The target is a bacterial two-component system response regulator, possibly just one domain of it.

Target sequence: MLARILIVEDHPDSREILRIQIERLGYGVIEARSGEEAIEKALAQNPDLIIMDLRLPGINGIEATVVLKQSSNTSHIPVIAHSASREENCKAEALKAGMVEFLPKPTPPKVFAEVLQRHLGMSTEGQYRRAGGN

Starting nanobody, numbered sequentially rather than by an antibody scheme: QVQLVESGGGLVQAGGSLRLSCAASGSIGSIYAMGWYRQAPGKQRELVATIVINGRASYADSVKGRFTISRDNAKNTVYLQMNSLKPEDTAVYYCRHLMMRGGRVFFYWGQGTQVTVSS

A model of the two together, with the target as the first chain:
Amino acid sequence: MLARILIVEDHPDSREILRIQIERLGYGVIEARSGEEAIEKALAQNPDLIIMDLRLPGINGIEATVVLKQSSNTSHIPVIAHSASREENCKAEALKAGMVEFLPKPTPPKVFAEVLQRHLGMSTEGQYRRAGGN
Amino acid sequence: QVQLVESGGGLVQAGGSLRLSCAASGSIGSIYAMGWYRQAPGKQRELVATIVINGRASYADSVKGRFTISRDNAKNTVYLQMNSLKPEDTAVYYCRHLMMRGGRVFFYWGQGTQVTVSS
């Protein structure tokens, strides 16, 4: 079973590019275009990891992550920040919200692959977290 | 159980104003975000405005400067002040709440209220 990555990006061209990159790494892709949609799809489809743009219409990526980390159904899902902002306070806010990594835009595909492998539990240590998964 | 009830819709001439209200009742948890969406005939439902518990508001580009979202936490009510209305604002307007209760997340929709802007 392929690990499934929820990508959250409001720009259609950027979202398509990211989708293709993630698919080429061998993962399934779930797409969301807003912070609210990201929460809905995380609850409904239980992705293995979320790549979250920090700037989104409606509730933003930081706000969405706070909600995800406070919900028992989604708090286990690692959330990676994906942002054009390079300001240190944005990274600090992302980590405080419970994000596990901060990736700038653009991020090379090789770096994406390494970060995804790091957080998808390529070891056997997460077996309860991965019951029924890959 | 939670109910969301919209009010304040109606028929108005272009350039006019309306104020929508959405009151939440029932087993209300911690309200994290409240928002307004709209759906015109034959179109997809679109986000109009959102207000988060900390007071941060966000607007669709098409309504910035004309619409204002606000909330009354004591009444669990969200408002949408719509000024300088245009015929393209004609739609059914729906409120939506994101609530957190008992470590779980809940989304609630209202039934909708019709706004019709005549030229």

All structures and changes in binding described here come from computation, not experiment.

## Mutant 1

The starting nanobody is the first baseline. Its Arg56 bonds to the target's Gly58 backbone and Glu63, Gly103 bonds to Ser72, Val105 rests on Leu43 and Val67, and Leu98 grazes Ile39, Ile59 and Val67. What does Arg56Lys + Leu98Asn + Gly103Ala + Val105Ser do?

Prediction: Affinity falls sharply, with no reliable pose, so the baseline stays. Lysine keeps the charge but lacks arginine's forked tip, and the polar replacements probably suit the hydrophobic patch poorly.

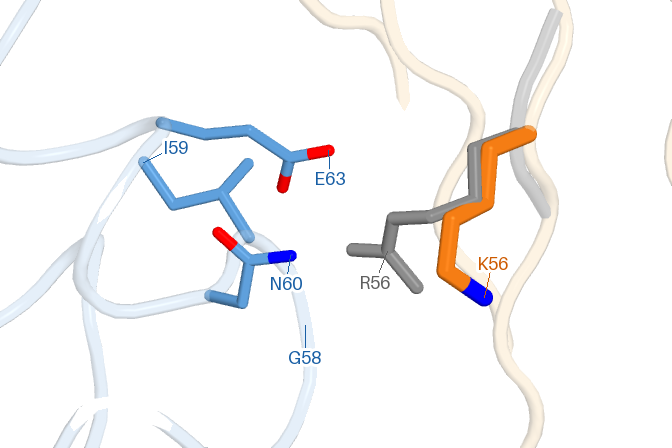
Arg56Lys overlaid on the baseline pose, with the old side chain gray, the new orange, and target residues including Gly58 and Glu63 blue. Only one of the repeated predictions is pictured each time, with dashes for its possible hydrogen bonds; the text goes by what most predictions agree on, which may be fewer bonds.

## Mutant 2

Binder Tyr32 hydrogen-bonds to the target's Glu63 backbone and lies against Glu63 and Val67, while Phe107 covers Ile39, Glu36 and Glu40. How does Tyr32Arg + Leu98Phe + Phe107Leu fare?

Prediction: It comes out far behind. Arg32 bonds to target Gln70 instead, and Leu107 reaches only Glu40. Phe98 settles against Glu36, Ile39 and Ile59, apparently without making up for the two lost rings.

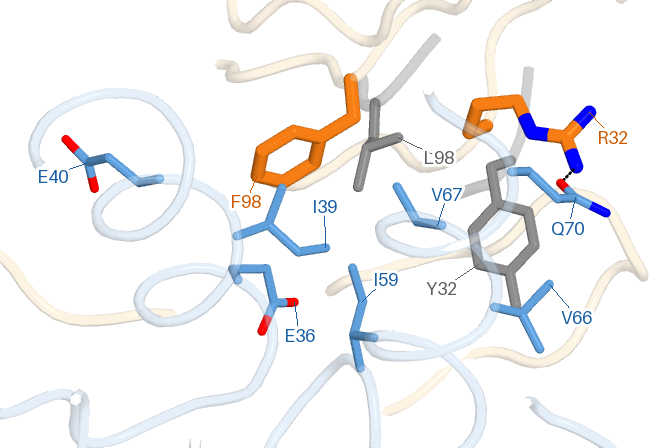
Leu98Phe and Tyr32Arg near target Glu36, Ile39, Ile59 and Gln70.

## Mutant 3

Binder Ser58 touches target Gly58, and Met100 touches Val67 and Gln70. What follows from Tyr32Ser + Arg56Ile + Ser58Lys + Met100Trp?

Prediction: Affinity is much lower, and no dependable pose emerges. Removing both the Tyr32 ring and the Arg56 charge plausibly weakens the hold on target Glu63.

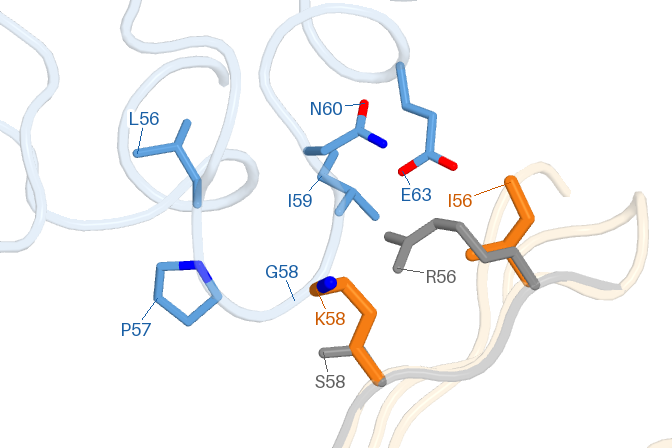
Arg56Ile and Ser58Lys on the baseline pose, near target Gly58 and Glu63.

## Mutant 4

Binder Met34 and Ile53 make no lasting contact, unlike Ser58 and Met100. Where does Met34Val + Ile53Asn + Ser58Asp + Met100Val land?

Prediction: Affinity rises, and this becomes the baseline. Asp58 hydrogen-bonds to the target's Gly58 backbone, while Val100 only brushes Val67 and Gln70. Binder Thr50 loses its bond to Glu36, and Gly103 loses part of its bonding to Ser72. The new backbone bond may help, but no edit is tested alone.

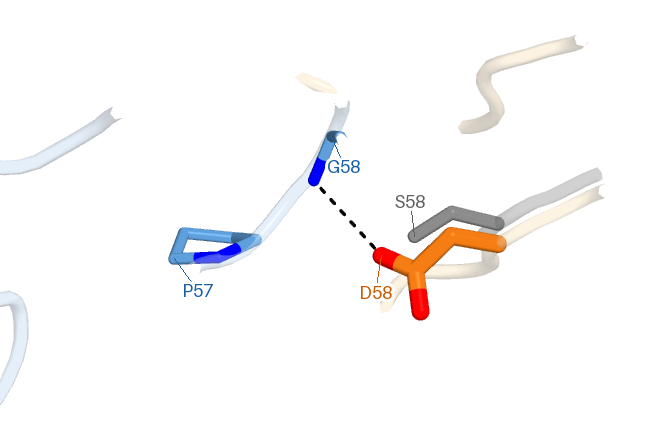
Ser58Asp beside target Pro57 and Gly58.

## Mutant 5

Binder Arg96 forms a salt bridge with target Glu40, which Phe107 also touches. What happens with Tyr32Glu + Asp58Gly + Arg96Lys + Phe107Tyr?

Prediction: The mutant binds far worse, without a trustworthy pose. Glu32 would put negative charge near target Glu63, and Gly58 in the binder has no side chain to bond with. Either could contribute.

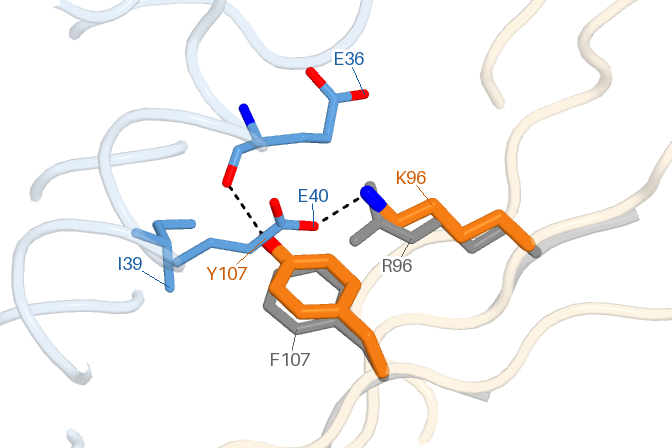
Phe107Tyr and Arg96Lys with target Glu36, Ile39 and Glu40.

## Mutant 6

Binder Ala33 skims target Ile59, while Arg56 and Asp58 both bond to the target's Gly58 backbone. What is the effect of Ala33Thr + Arg56Asn + Asp58Leu?

Prediction: It is strongly negative, and the pose is uncertain. Leucine's side chain cannot hydrogen-bond and asparagine cannot form a salt bridge, so the grip on this target loop probably loosens.

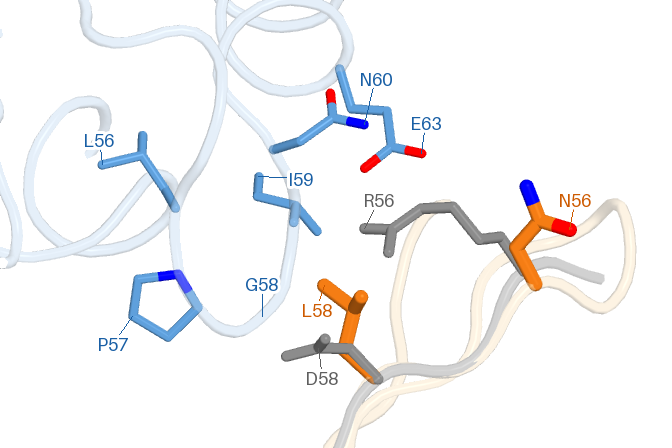
Asp58Leu and Arg56Asn on the baseline pose, near target Gly58 and Glu63.

## Mutant 7

Binder Val52 leans on target Glu63, and Val105 and Phe107 cover helical surface that includes Ile39, Leu43 and Val67. How does Val52Ile + Val105Lys + Phe107Met compare?

Prediction: Affinity drops steeply, with no clear pose. Lysine would bring a charge onto hydrophobic surface, and flexible methionine may be a poor substitute for a flat ring.

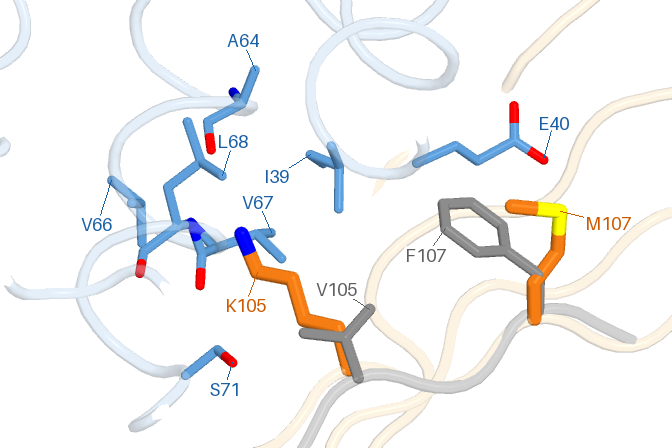
Val105Lys and Phe107Met on the baseline pose, near target Ile39, Glu40 and Val67.

## Mutant 8

Binder Asp58 holds target Gly58, Arg96 pairs with Glu40, and Val100 lightly touches Val67 and Gln70. What comes of Asp58Asn + Arg96His + Val100Gln?

Prediction: This mutant finishes far behind. Asn58 keeps the backbone bond and Gln100 gains one to target Gln70, but His96 merely touches Glu36. Binder Tyr32 also leaves Glu63, and Arg56 loses its Gly58 bond. The missing Glu40 salt bridge is a plausible cause, since histidine is shorter and mostly neutral.

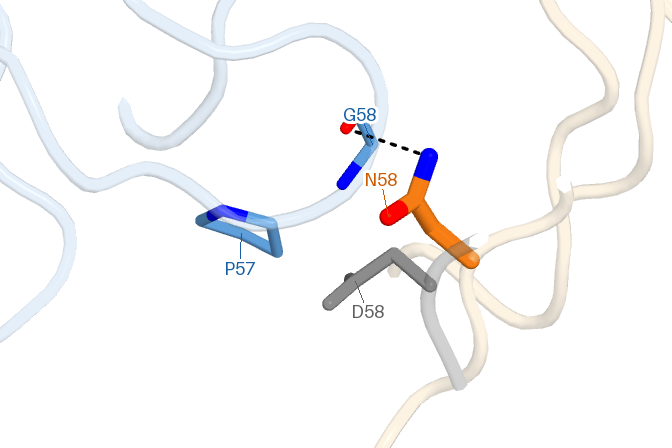
Asp58Asn beside target Pro57 and Gly58.

## Mutant 9

Binder Gly103 meets target Ser72 backbone to backbone, and Val52 and Val105 both rest on helices. What does Val52Gly + Gly103Tyr + Val105Ile bring?

Prediction: Affinity is far lower, and no pose is convincing. Glycine strips away packing at position 52, while tyrosine may restrict a backbone shape that glycine allows at 103.

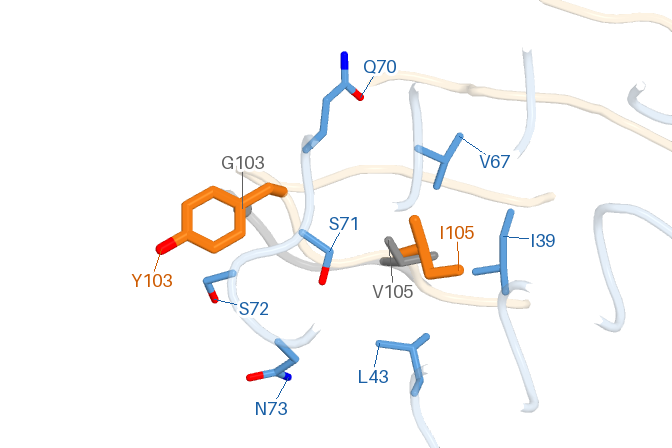
Val105Ile and Gly103Tyr on the baseline pose, near target Leu43, Val67 and Ser72.

## Mutant 10

Binder Val52 and Arg56 both contact target Glu63, and Gly103 holds Ser72. How does the target receive Val52Glu + Arg56Tyr + Gly103Leu?

Prediction: Binding is much worse, with the pose unresolved. Target Glu63 would lose a positive partner and gain a negative neighbor, which suggests repulsion.

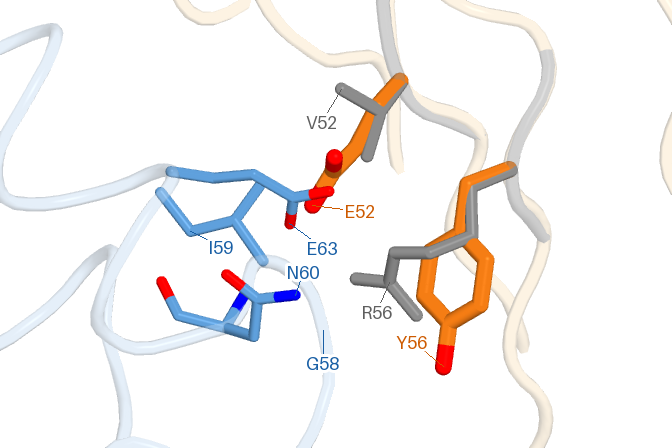
Arg56Tyr and Val52Glu on the baseline pose, near target Gly58 and Glu63.

## Mutant 11

Binder Ile28 and Ser30 in CDR1, and Met99 in CDR3, make no persistent contact with the target. What does Ile28Thr + Ser30Gly + Met99Ile do?

Prediction: It comes out ahead and becomes the baseline. The new residues make no steady contact either, but binder Val100 now sits firmly on Val67 and Gln70, and Gly103 regains its fuller bonding to Ser72. The effect may be indirect, through the shape of the loops.

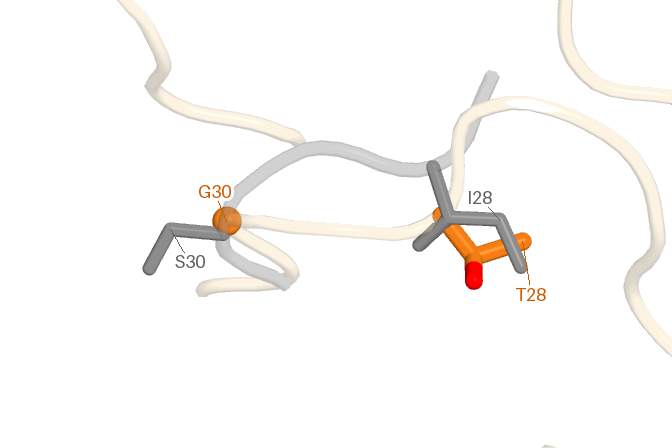
Ile28Thr and Ser30Gly, with no target residue close enough to draw.

## Mutant 12

Binder Asn54 grazes target Glu63, while Asp58, Arg96 and Gly103 bond to Gly58, Glu40 and Ser72 respectively. What about Asn54Trp + Asp58Gln + Arg96Ile + Gly103Met?

Prediction: Affinity falls a long way, leaving no credible pose. Isoleucine cannot pair with Glu40, and disturbing several polar anchors together probably compounds the loss.

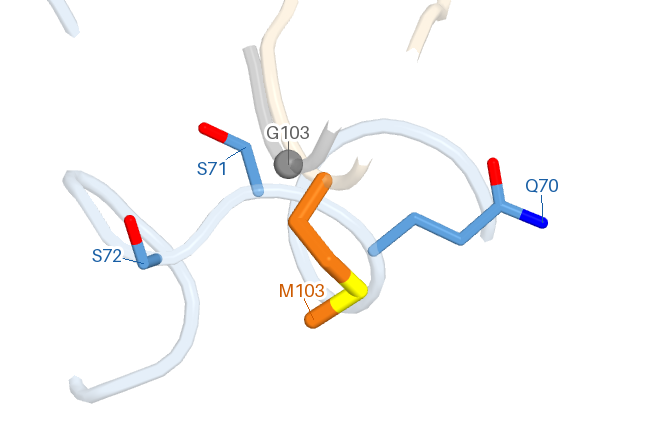
Gly103Met with target Gln70, Ser71 and Ser72.

## Mutant 13

In the binder's CDR3, Gly103 holds target Ser72, Val105 covers Leu43 and Val67, and Phe107 spans Glu36, Ile39 and Glu40. What results from Gly103Ile + Val105Ile + Phe107Leu?

Prediction: The effect is heavily negative. Ile103 keeps a backbone bond to Ser72 and adds Ser71, and Ile105 also reaches Ile39 and Ser71. However, Leu107 retains only Glu40, and binder Tyr32 and Val52 leave Glu63. The reshaped loop seems to gain local contacts at the expense of the overall fit.

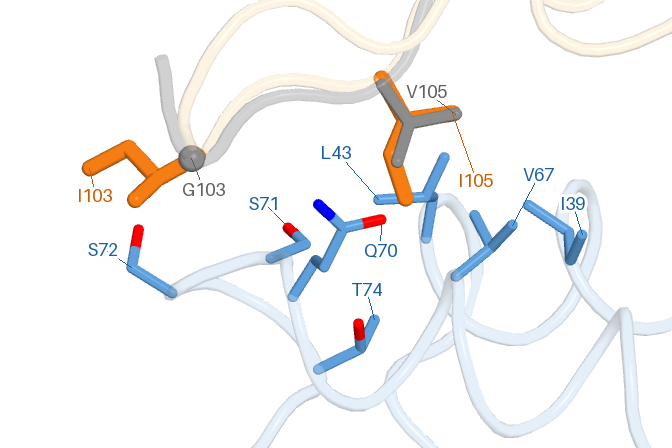
Val105Ile and Gly103Ile near target Ile39, Leu43, Val67 and Ser72.

## Mutant 14

Binder Thr50 touches target Gly58, Asn54 skims Glu63, and Arg104 has no steady partner. Which way does Thr50Ile + Asn54Ile + Arg104Phe move affinity?

Prediction: Affinity falls, though less severely than in the earlier losses. Ile50 adds target Ile59, Ile54 makes no lasting contact, and Phe104 brushes Ser72 and Asn73. Binder Leu47 leaves Pro57, but other contacts form, so the contacts do not clearly explain the decline.

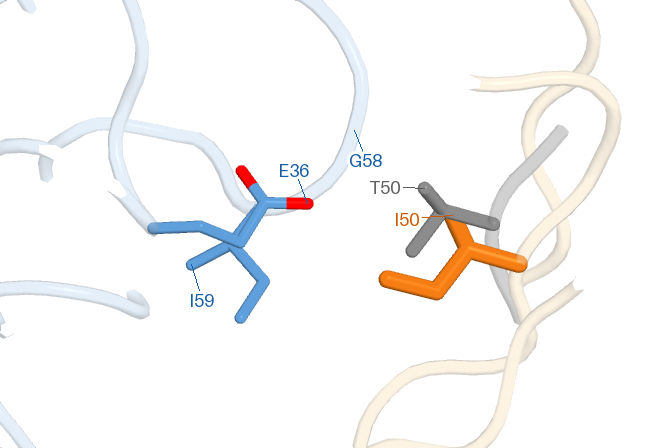
Thr50Ile near target Glu36, Gly58 and Ile59.

## Mutant 15

Binder Leu98 lies lightly against target Ile39, Ile59 and Val67, and Phe107 also touches Ile39. With Asp58 on target Gly58 and Arg104 free, how does Asp58Gln + Leu98Asp + Arg104Tyr + Phe107Leu perform?

Prediction: It binds far worse and has no reliable pose. Aspartate among hydrophobic residues would be costly to bury, and the ring at 107 is gone again.

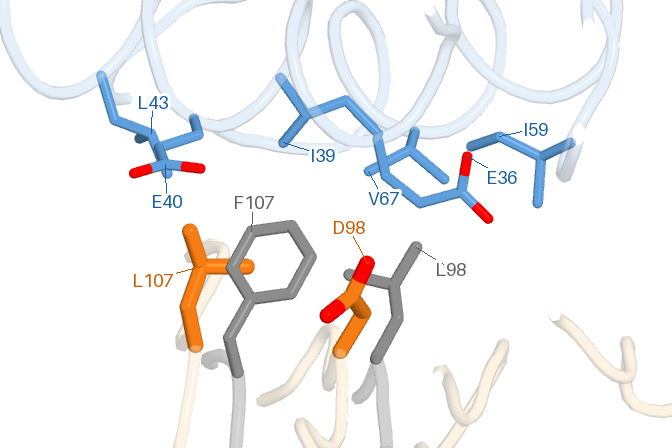
Phe107Leu and Leu98Asp with target Glu36, Ile39, Glu40 and Ile59.

## Mutant 16

Binder Thr50 and Arg56 both meet target Gly58, and Val105 sits on Leu43 and Val67. What follows Thr50Pro + Arg56Asn + Val105Phe?

Prediction: Affinity is much lower, and the pose is in doubt. Proline may distort the binder's strand, the Glu63 salt bridge is removed, and phenylalanine may not fit where valine does.

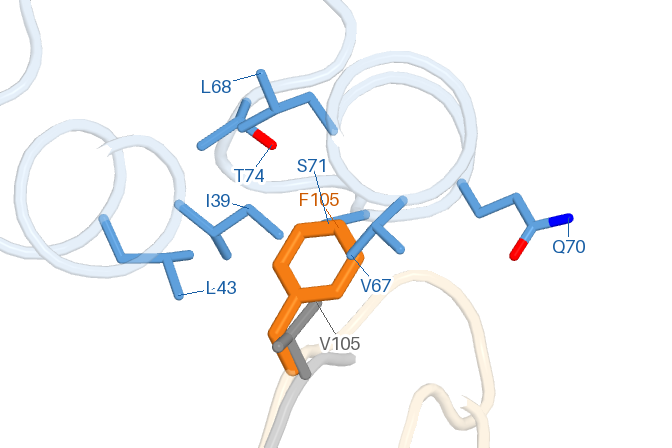
Val105Phe on the baseline pose, near target Ile39, Leu43 and Val67.

## Mutant 17

Binder Asn54 is at the fringe of target Glu63, Arg96 pairs with Glu40, and Gly103 bonds to Ser72. Where does Asn54Ser + Arg96Ser + Gly103Thr finish?

Prediction: It comes out far behind. Thr103 keeps the backbone-to-backbone bond with Ser72, but neither serine makes steady contact. Losing the Glu40 salt bridge is a likely factor, consistent with every other replacement of Arg96.

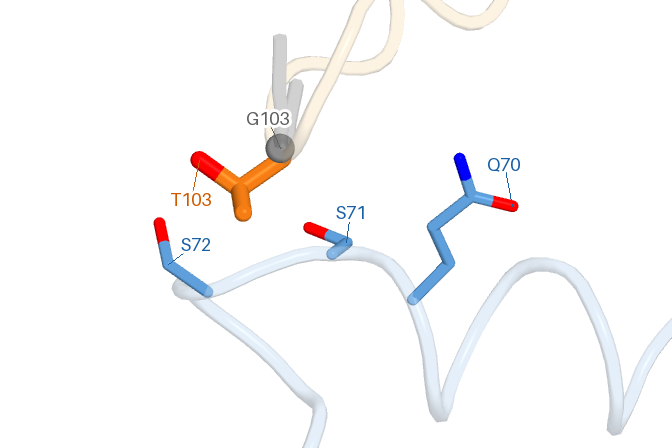
Gly103Thr beside target Gln70, Ser71 and Ser72.

## Mutant 18

Binder Tyr32 bonds to target Glu63 and lies on Val67, Asp58 bonds to Gly58, and Thr28 and Arg104 lack steady contacts. What does Thr28Ile + Tyr32Phe + Asp58Asn + Arg104Ile do?

Prediction: Affinity is about unchanged, and the baseline stays. Phe32 loses the hydrogen bond but packs against target Glu63, Val66 and Val67, while Asn58 bonds to the backbones of target Leu56 and Gly58. Binder Val100 slips off Gln70. The ring at 32 may matter more than its hydroxyl, and position 58 apparently needs no charge.

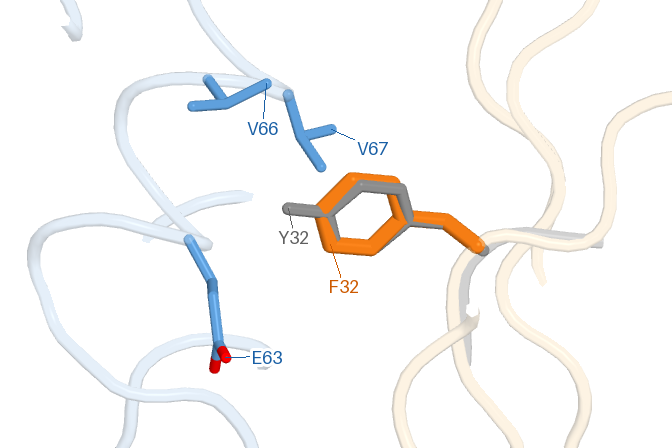
Tyr32Phe against target Glu63, Val66 and Val67.

## What the target wants

The best design is mutant 11, which carries Ile28Thr + Ser30Gly + Met34Val + Ile53Asn + Ser58Asp + Met99Ile + Met100Val. It is predicted to bind better than the start, with a confidently modelled interface.

Final sequence: QVQLVESGGGLVQAGGSLRLSCAASGSTGGIYAVGWYRQAPGKQRELVATIVNNGRADYADSVKGRFTISRDNAKNTVYLQMNSLKPEDTAVYYCRHLIVRGGRVFFYWGQGTQVTVSS

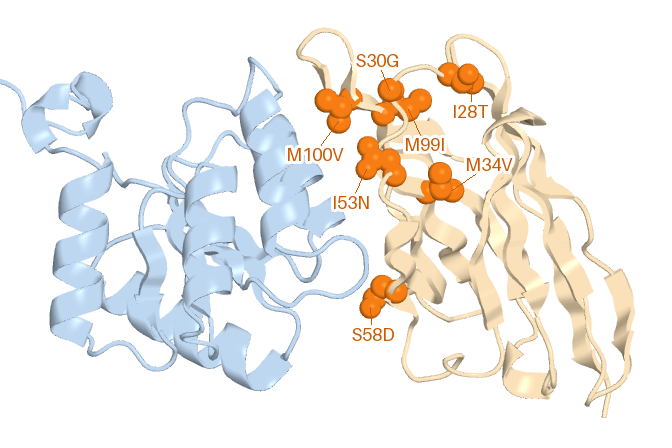
The final complex, with the target pale blue, the binder pale orange, and side chains that differ from the start as orange spheres.

Because the edits come in groups, each position's preference is an inference. The predictions favor arginines at binder positions 56 and 96, paired with target Glu63 and Glu40. Every mutant replacing either, even with lysine, comes out far behind.

On the target's helices, they favor an aromatic ring at binder position 32, valines at 52, 100 and 105, leucine at 98 and phenylalanine at 107. On its loops, they favor a short hydrogen-bonding side chain at binder position 58, aspartate or asparagine, and glycine at 103 beside target Ser72.

The predictions argue against acidic residues near target Glu63, charges on the patch formed by Ile39, Leu43 and Val67, and added bulk at binder positions 103 and 105. Both predicted gains leave the salt bridges and aromatic rings intact, and both include edits to residues with no steady target contact.